User: The target is acylphosphatase: MGLKQVQIFVRGRVQGVFFRASTQRESRRLGLSGWVRNRPDGGVEILAEGEEDQLKELASWAHRGPSAARVERVDVRWRSFSGDYFDFRIVE

The starting antibody Fv, with heavy (H:) and light (L:) chains each numbered sequentially, is: VH: QVQLQQSGPRLVRPSQTLSLTCAISGDSVSNSDYRWSWIRQSPSRGLEWLGRTMYVVFWLNEYAVSVKSRITVNPDTSRNQFTLQLNSVTPEDTALYYCARRDNKNDNTYLDYWGQGTLVTVSS VL: QSALTQPASVSGSPGQSITISCTGTSSVIKRLSILTWYQQHPDKAPKVLLYYVSKRPSGVSSRFSGSKSGNTASLTISGLQAEDQADYHCSSLASNTLVVFGGGTKLTVL

Computed backbone of the complex, before any changes:
Amino acid sequence: MGLKQVQIFVRGRVQGVFFRASTQRESRRLGLSGWVRNRPDGGVEILAEGEEDQLKELASWAHRGPSAARVERVDVRWRSFSGDYFDFRIVE
Amino acid sequence: QVQLQQSGPRLVRPSQTLSLTCAISGDSVSNSDYRWSWIRQSPSRGLEWLGRTMYVVFWLNEYAVSVKSRITVNPDTSRNQFTLQLNSVTPEDTALYYCARRDNKNDNTYLDYWGQGTLVTVSS
Amino acid sequence: QSALTQPASVSGSPGQSITISCTGTSSVIKRLSILTWYQQHPDKAPKVLLYYVSKRPSGVSSRFSGSKSGNTASLTISGLQAEDQADYHCSSLASNTLVVFGGGTKLTVL
């Protein structure tokens, strides 16, 4: 497969439920780099890059989220690898 | 059209802070399509990437492990420039310093515009 | 040690083809598909020749070509000319830094 970037938008009851911390933990386990943030509209936005198969696993996980979350929709947008990140950060 | 103009001292004493400025014309330092880097070149180490700043949703900086404890790269939107600050220099920091841009908009993975270079000597 | 290893020098005569190698270590091997070649003449900043191993930016001669096999990328210069005498640098990304350069190769045109 190869190196890719993915942008994931998560909607539902997804803020205030440890979604960002859980995303960071899952991304690091999968060897992915990037960031996760809470959006002003109440959603969660994830930007991740690494091996395509691992990115697919992250996207699949995002449909479930942490146990306290109620995920209603996940929008996934595939992009080219940027090489801008070598850690996975929680951001504002 | 895009130009990177460097300025800063050519001689710095050991233990002092090396400070260089890269002024940008034809682009904005806050344009999220671009990455703004500092690179140095010496006979013993060749080309060496030091760090960069970029604006995504917020400002992000990354630094090479070899200098991470001593380096800061700061953007300045009001003057449309970015700076290198390298603390506690030794003669091993003597090098030709460049600033450079990477255009991420077109999936470019290379540095497409470079400053003119500044030879900095660290000696007493 | 650089994560990208290049020969220190290469030489050739006008009209010949020459090849410059760039070999990645474990810290960069998964990222050799994003390898870049720069040309640097004396007292000048580096200029990109190839990116993504073999793609040429607008304005770069088709005499410059690139390939990759295993953990080694190659820059080939066909129809060697006097103005090709320069330093050549490969660059990619590594796991412990965002950008890494090879040690550089001095090309002498005899």
């Amino acid at each position: 497969m190869g190196l890719k970037q993915v942008q994931i938008f998560v909607r539902g009851r997804v803020q205030g439920v440890f979604f960002r911390a859980s995303t960071q933990r899952e991304s690091r386990r999968l060897g992915l780099s990037g960031w996760v943030r809470n959006r002003p509209d109440g959603g969660v936005e994830i930007l991740a890059e690494g091996e395509e198969d691992q990115l697919k696993e992250l996207a699949s996980w995002a449909h479930r989220g942490p146990s306290a979350a109620r995920v209603e929709r996940v929008d996934v947008r595939w992009r080219s690898f940027s090489g801008d990140y070598f850690d996975f950060r929680i951001v504002e | 059209q895009v130009q990177l103009q460097q300025s800063g001292p050519r001689l710095v004493r050991p233990s002092q802070t090396l400070s260089l400025t890269c002024a940008i014309s034809g682009d904005s330092v806050s344009n999220s399509d671009y990455r703004w880097s500092w690179i140095r070149q010496s006979p013993s180490r060749g080309l060496e990437w030091l760090g960069r700043t970029m604006y995504v949703v917020f400002w992000l900086n990354e630094y090479a492990v070899s200098v991470k404890s001593r380096i800061t790269v700061n953007p300045d939107t009001s003057r449309n420039q970015f700076t290198l600050q390298l603390n506690s220099v030794t003669p091993e920091d003597t090098a030709l310093y460049y600033c450079a841009r990477r255009d991420n908009k077109n999936d470019n993975t290379y540095l497409d515009y470079w400053g003119q270079g500044t030879l900095v000597t660290v000696s007493s | 040690q650089s994560a990208l290893t290049q020969p220190a020098s290469v030489s050739g005569s006008p009209g010949q083809s020459i090849t410059i190698s760039c070999t990645g270590t474990s810290s960069v091997i998964k990222r050799l598909s994003i390898l870049t070649w720069y040309q640097q003449h004396p007292d000048k900043a580096p200029k990109v020749l190839l990116y993504y191993v073999s793609k040429r930016p607008s304005g770069v001669s088709s005499r410059f070509s690139g390939s990759k096999s295993g953990n080694t990328a190659s820059l080939t210069i066909s129809g060697l000319q006097a103005e090709d005498q320069a330093d050549y640098h490969c660059s990619s990304l590594a796991s412990n830094t965002l950008v890494v350069f090879g040690g550089g190769t001095k090309l002498t045109v005899l």

Model: All effects on binding described here, like the structures behind them, are computed predictions and not measurements.

User: What does H:Met54Glu do?

Model: H:Met54, in CDR-H2, rests against the target's Asp84 and Tyr85. The design scores below the start, which remains the working design. It has no reliable modelled placement, but a negative charge beside Asp84 would plausibly be repelled.

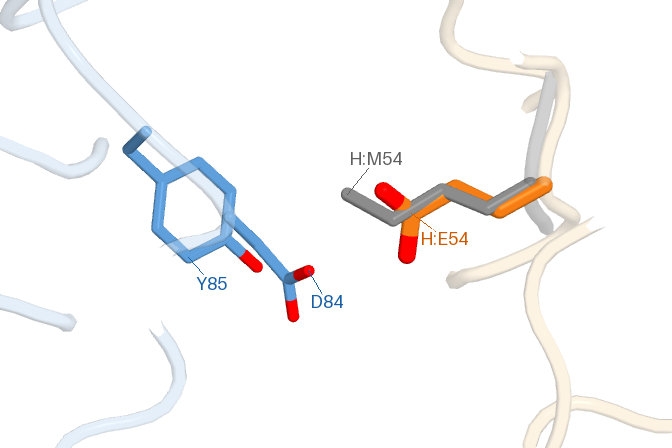
H:Met54Glu overlaid on the starting pose, with the old side chain gray, the new one orange, and target Asp84 and Tyr85 blue. Each close-up shows one of several predicted models, with close polar atoms joined by dashes; the discussion ignores those that don't recur across predictions.

User: What about H:Arg102Tyr?

Model: This CDR-H3 arginine forms a salt bridge with target Asp84 and a hydrogen bond to the backbone of Ser82. The substitution is predicted to diminish binding. The tyrosine's contacts are uncertain, but a neutral ring cannot replace the charge pairing, which probably explains the loss.

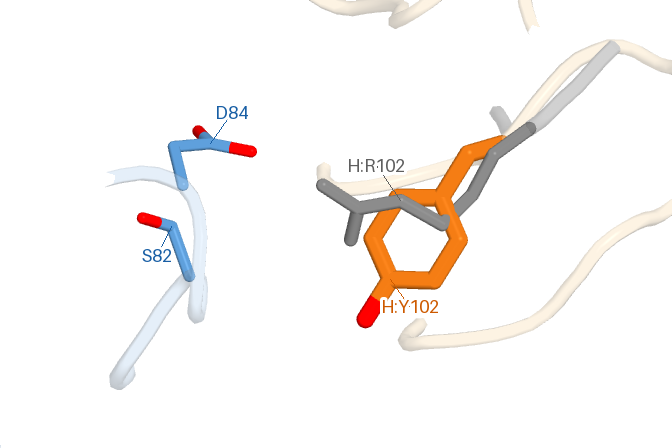
H:Arg102Tyr with target Ser82 and Asp84.

User: And H:Arg35Lys together with H:Asn104Leu?

Model: H:Arg35, in CDR-H1, lies against target Asp84 and makes another salt bridge to it, while H:Asn104, in CDR-H3, grazes Ser82 and Asp84. The pair scores far below the working design. No dependable pose emerges. Disturbed contacts around Asp84 are a possible cause, though this design cannot separate the two substitutions.

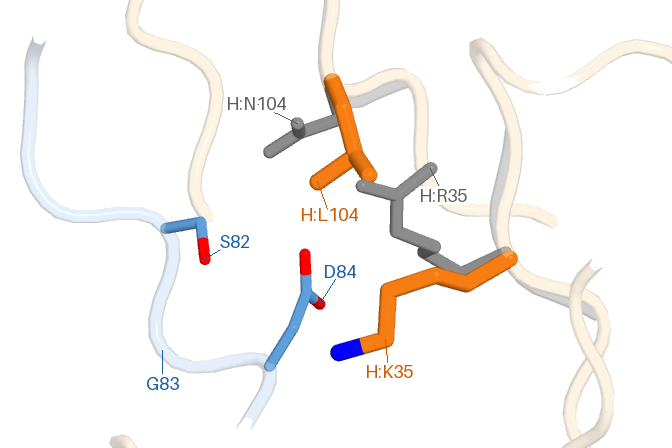
H:Arg35Lys and H:Asn104Leu overlaid on the starting pose, with target Ser82, Gly83 and Asp84.

User: How do H:Phe58Leu and L:Tyr52Arg fare?

Model: H:Phe58, in CDR-H2, sits against target Val91, and L:Tyr52, in CDR-L2, brushes Phe81. Predicted binding is about the same, so neither substitution is kept. The leucine contacts Val91 and Glu92, the arginine skims Ser80 and Phe81, and H:Val56 now meets target Trp35. A smaller hydrophobic side chain seems adequate beside Val91, at least in this pairing.

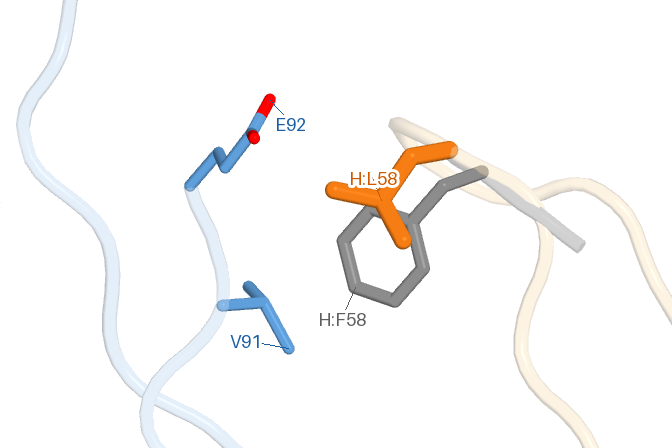
H:Phe58Leu with target Val91 and Glu92.

User: What happens with H:Asn104Gly and H:Thr109Ile?

Model: Both are in CDR-H3, where the asparagine lightly touches target Ser82 and Asp84 and the threonine has no consistent contact. The design scores about level with the working design and is set aside. The glycine makes no lasting contact and the isoleucine only just reaches Phe81, so little appears to be lost or gained.

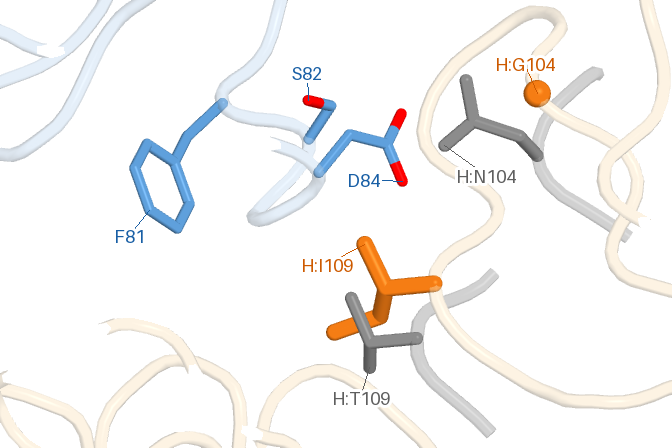
H:Asn104Gly and H:Thr109Ile with target Phe81, Ser82 and Asp84.

User: And H:Asn104Gln alone?

Model: This lengthens the same asparagine at the edge of target Ser82 and Asp84. Predicted binding is essentially unchanged, and the asparagine stays. The glutamine settles against Ser82. Elsewhere, L:Arg31 gains contact with target Phe81 and L:Thr97 with Tyr85, while L:Leu98 loses Phe86. These shifts may cancel, or may simply matter little.

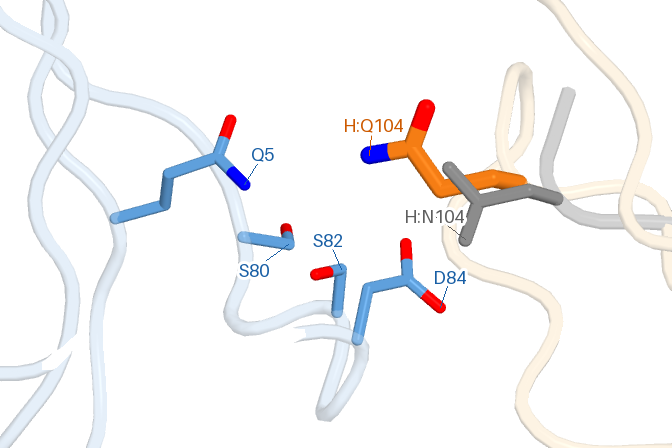
H:Asn104Gln with target Gln5, Ser80, Ser82 and Asp84.

User: How does H:Met54His compare?

Model: It replaces the methionine lying along target Asp84 and Tyr85. By the model, this design is less likely to bind than the working design. Its placement is unresolved, but since glutamate also scores lower here, the site may prefer a flexible, nonpolar side chain, with charge repulsion only part of the story.

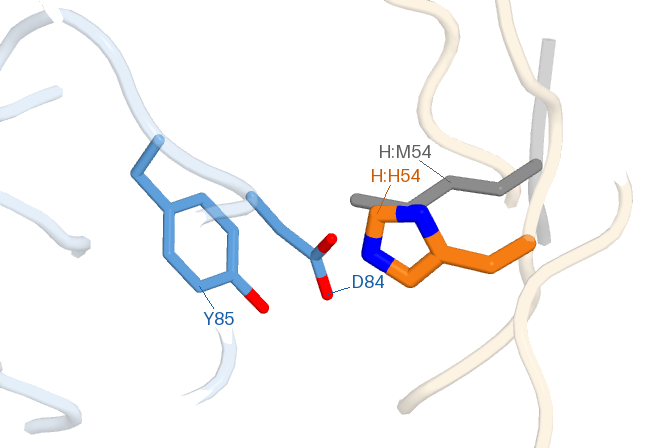
H:Met54His with target Asp84 and Tyr85.

User: What does L:Arg31Tyr do?

Model: L:Arg31, in CDR-L1, leans on target Leu3. The substitution is predicted to boost binding and is carried into the working design. The tyrosine contacts both Leu3 and Phe81, and H:Glu62 gains a hydrogen bond to the backbone of target Phe86. An aromatic ring probably suits its two hydrophobic neighbours better than a charged group does.

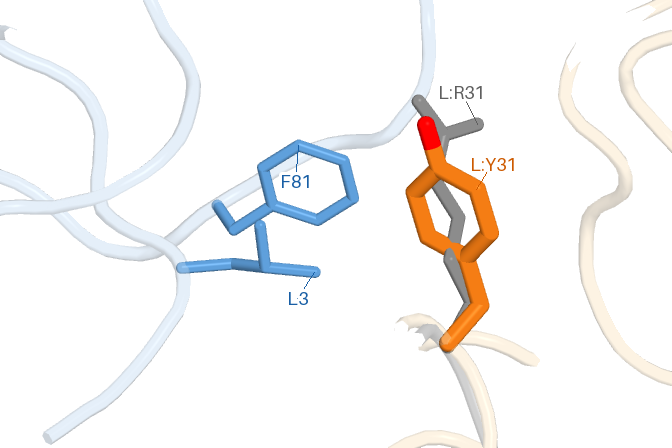
L:Arg31Tyr with target Leu3 and Phe81.

User: What about H:Val56Tyr?

Model: This CDR-H2 valine makes only glancing contact with target Trp35 and Tyr85. The design is predicted to bind more weakly, so the valine stays. The tyrosine presses against Trp35 and Leu47, but H:Met54 loses target Tyr85, H:Val57 loses Trp35, and H:Leu60 loses Arg89. The bulky ring seems to make its contacts at its neighbours' expense.

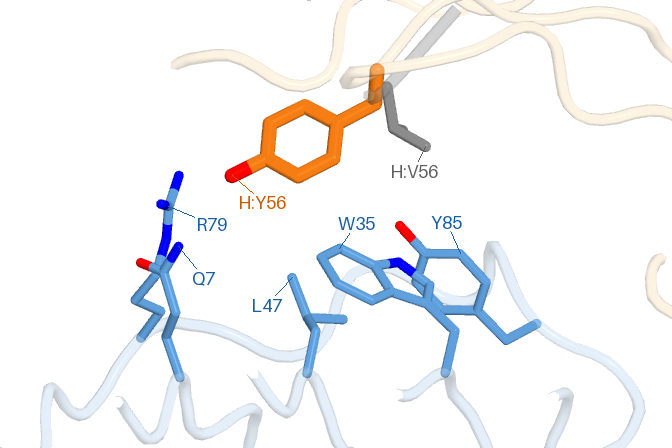
H:Val56Tyr with target Gln7, Trp35, Leu47, Arg79 and Tyr85.

User: And H:Thr109Tyr?

Model: The CDR-H3 threonine has no stable contact with the target. This design scores above the working design and takes its place. The tyrosine lies against target Phe81 and Ser82 and hydrogen-bonds to the Phe81 backbone. L:Leu98 also picks up contact with Asp84, while H:Glu62 loses its backbone bond to Phe86. Tyrosine likely offers both reach and a polar tip, which the earlier isoleucine lacks.

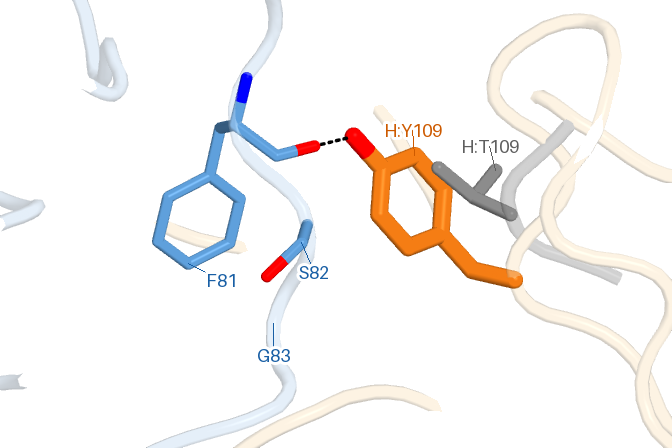
H:Thr109Tyr with target Phe81, Ser82 and Gly83.

User: What comes of H:Leu60Ile with L:Leu98Pro?

Model: H:Leu60, in CDR-H2, contacts target Tyr85 and Arg89, and L:Leu98, in CDR-L3, spans Asp84, Tyr85 and Phe86. The design is predicted to bind more tightly, and both substitutions join the working design. The isoleucine retains only Tyr85 and the proline only Phe86, so contacts do not explain the gain. Stiffer loops might, but neither substitution can be credited alone.

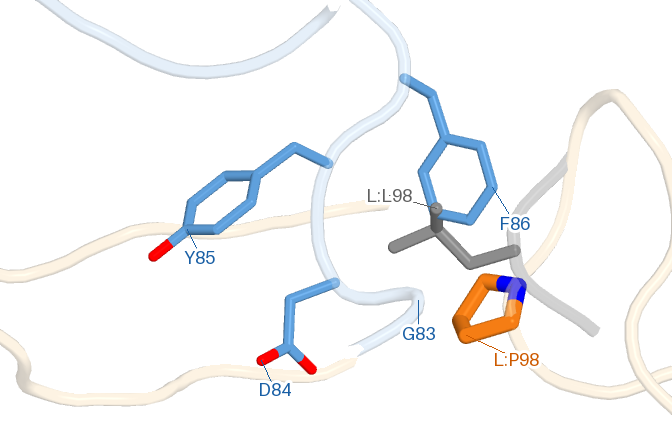
L:Leu98Pro with target Gly83, Asp84, Tyr85 and Phe86.

User: What does H:Arg35Lys do by itself?

Model: The arginine still sits against target Asp84 in a salt bridge. With lysine, the design is far less likely to bind, by the model. Lysine keeps both the contact and the bridge, and H:Val57 loses target Trp35, which hardly accounts for so large a drop. Arginine's broad, flat guanidinium group may hold Asp84 in a way that a single amine cannot.

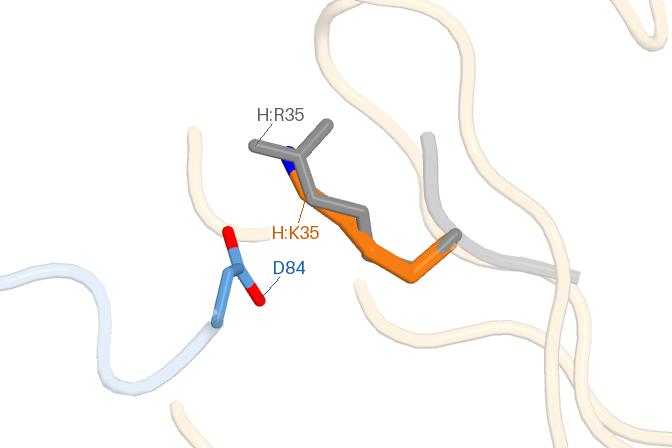
H:Arg35Lys with target Asp84.

User: How about H:Ile60Pro and L:Thr97Ser?

Model: H:Ile60 rests on target Tyr85, and L:Thr97, in CDR-L3, grazes Phe86. Together the substitutions are predicted to diminish binding. The serine still grazes Phe86, but the proline leaves Tyr85 and only skims Arg89. H:Val57 loses target Trp35 and Arg37, and the H:Asn61 backbone loses its hydrogen bond to Arg89. Proline may distort CDR-H2, although its effect is not isolated.

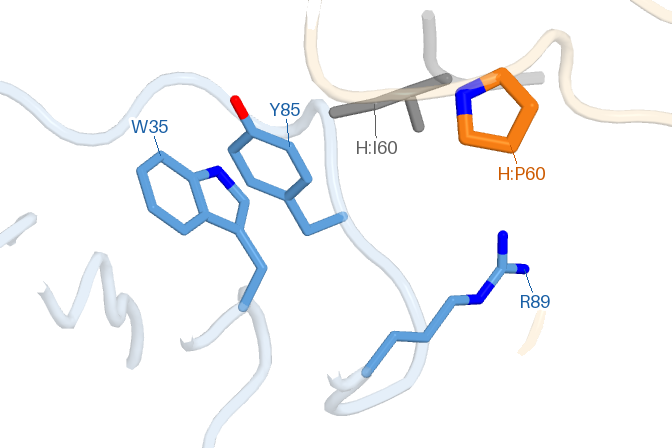
H:Ile60Pro with target Trp35, Tyr85 and Arg89.

User: And H:Asp107Pro with L:Pro98Ala?

Model: H:Asp107, in CDR-H3, hydrogen-bonds to target Ser80, and L:Pro98 lies against Phe86. The pair scores below the working design. Both new residues touch the same partners, but the hydrogen bond is gone and L:Leu93 loses target Phe81 and Gly83. Meanwhile H:Trp49 meets Phe86, and H:Arg52 adds packing against Asp84 and a bond to the Gly83 backbone. The losses apparently outweigh these gains, and either substitution could be responsible.

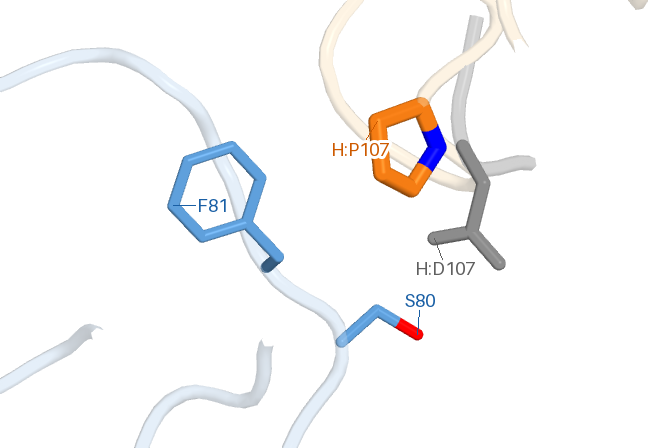
H:Asp107Pro with target Ser80 and Phe81.

User: What do L:Asn96Lys and L:Pro98Tyr do?

Model: Both CDR-L3 residues face target Phe86, the asparagine touching it faintly and the proline more fully. The design is predicted to bind more weakly. The lysine brushes Tyr85 and Phe86, and the tyrosine keeps the Phe86 contact. H:Trp49 reaches Phe86 too, and H:Arg52 and H:Glu62 bond to the target backbone at Gly83 and Phe86 respectively, while L:Leu93 loses Gly83. These contacts offer no clear explanation, though the loop may depend on proline for its shape.

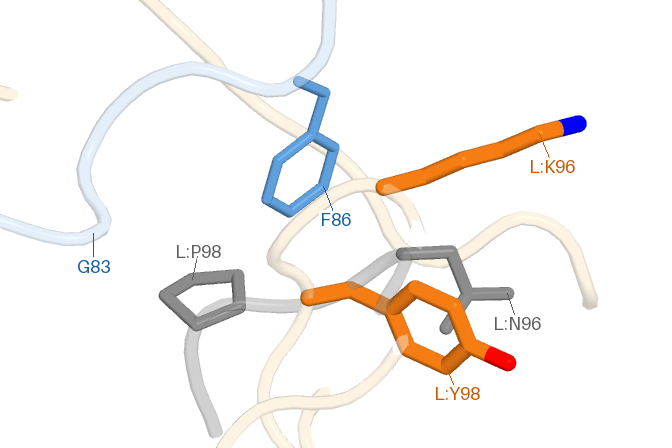
L:Asn96Lys and L:Pro98Tyr with target Gly83 and Phe86.

User: What about H:Tyr109Arg with L:Pro98Tyr?

Model: H:Tyr109 covers target Phe81 and Ser82 and bonds to the Phe81 backbone, while L:Pro98 contacts Phe86. This design scores far below the working design. The arginine bonds to the Ser82 backbone but loses the ring's packing. The new tyrosine keeps Phe86, H:Trp49 joins it there, and H:Arg52 settles against Asp84. The milder drop in the other design containing L:Pro98Tyr suggests that losing H:Tyr109 is costly, without proving it.

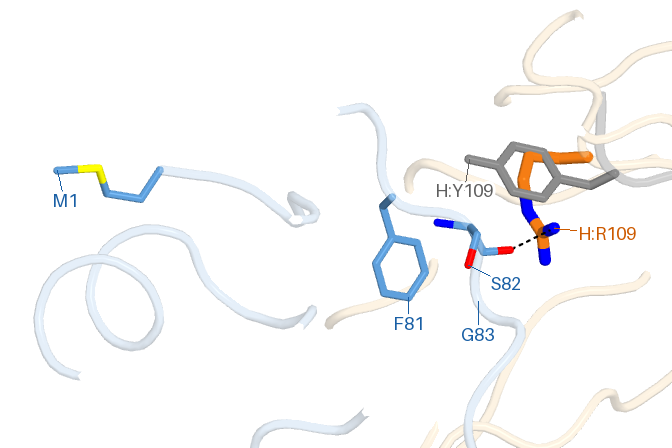
H:Tyr109Arg with target Met1, Phe81, Ser82 and Gly83.

User: Which design ranks highest overall?

Model: The working design carrying L:Arg31Tyr, H:Thr109Tyr, H:Leu60Ile and L:Leu98Pro. It scores far above the start, and its interface is predicted with moderate confidence.

Its sequence is: VH: QVQLQQSGPRLVRPSQTLSLTCAISGDSVSNSDYRWSWIRQSPSRGLEWLGRTMYVVFWINEYAVSVKSRITVNPDTSRNQFTLQLNSVTPEDTALYYCARRDNKNDNYYLDYWGQGTLVTVSS VL: QSALTQPASVSGSPGQSITISCTGTSSVIKYLSILTWYQQHPDKAPKVLLYYVSKRPSGVSSRFSGSKSGNTASLTISGLQAEDQADYHCSSLASNTPVVFGGGTKLTVL

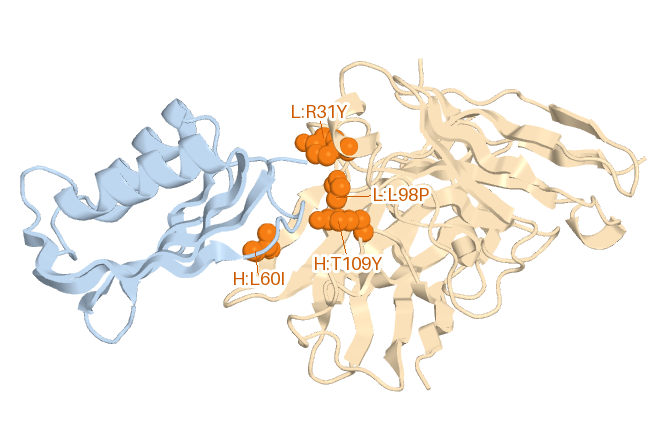
The whole final complex, with the target pale blue, the binder pale orange, and side chains that differ from the start as orange spheres.

User: What does this target want from a binder?

Model: The predictions favor a binder built around the target loop from Ser80 to Phe86. Its Asp84 pairs with H:Arg35, H:Arg52 and H:Arg102, and even lysine is a poor substitute for H:Arg35. Target Phe81 favors aromatic neighbours: L:Tyr31, which also covers Leu3, and H:Tyr109, which adds a backbone hydrogen bond.

Target Tyr85 and Phe86 are met by the nonpolar H:Met54, H:Ile60 and L:Pro98, the last two favored as a pair. Around this core, H:Asp107 bonds to target Ser80, H:Glu62 pairs with Arg89, and H:Val57 and H:Phe58 cover the strand residues Trp35, Arg37 and Val91.

The predictions disfavor polar replacements for H:Met54, a bulky ring in place of H:Val56, and the combinations that remove L:Pro98 or put proline in place of H:Ile60 or H:Asp107. They favor adding contact near Phe81 while leaving the arginines around Asp84 and the CDR-H2 packing intact.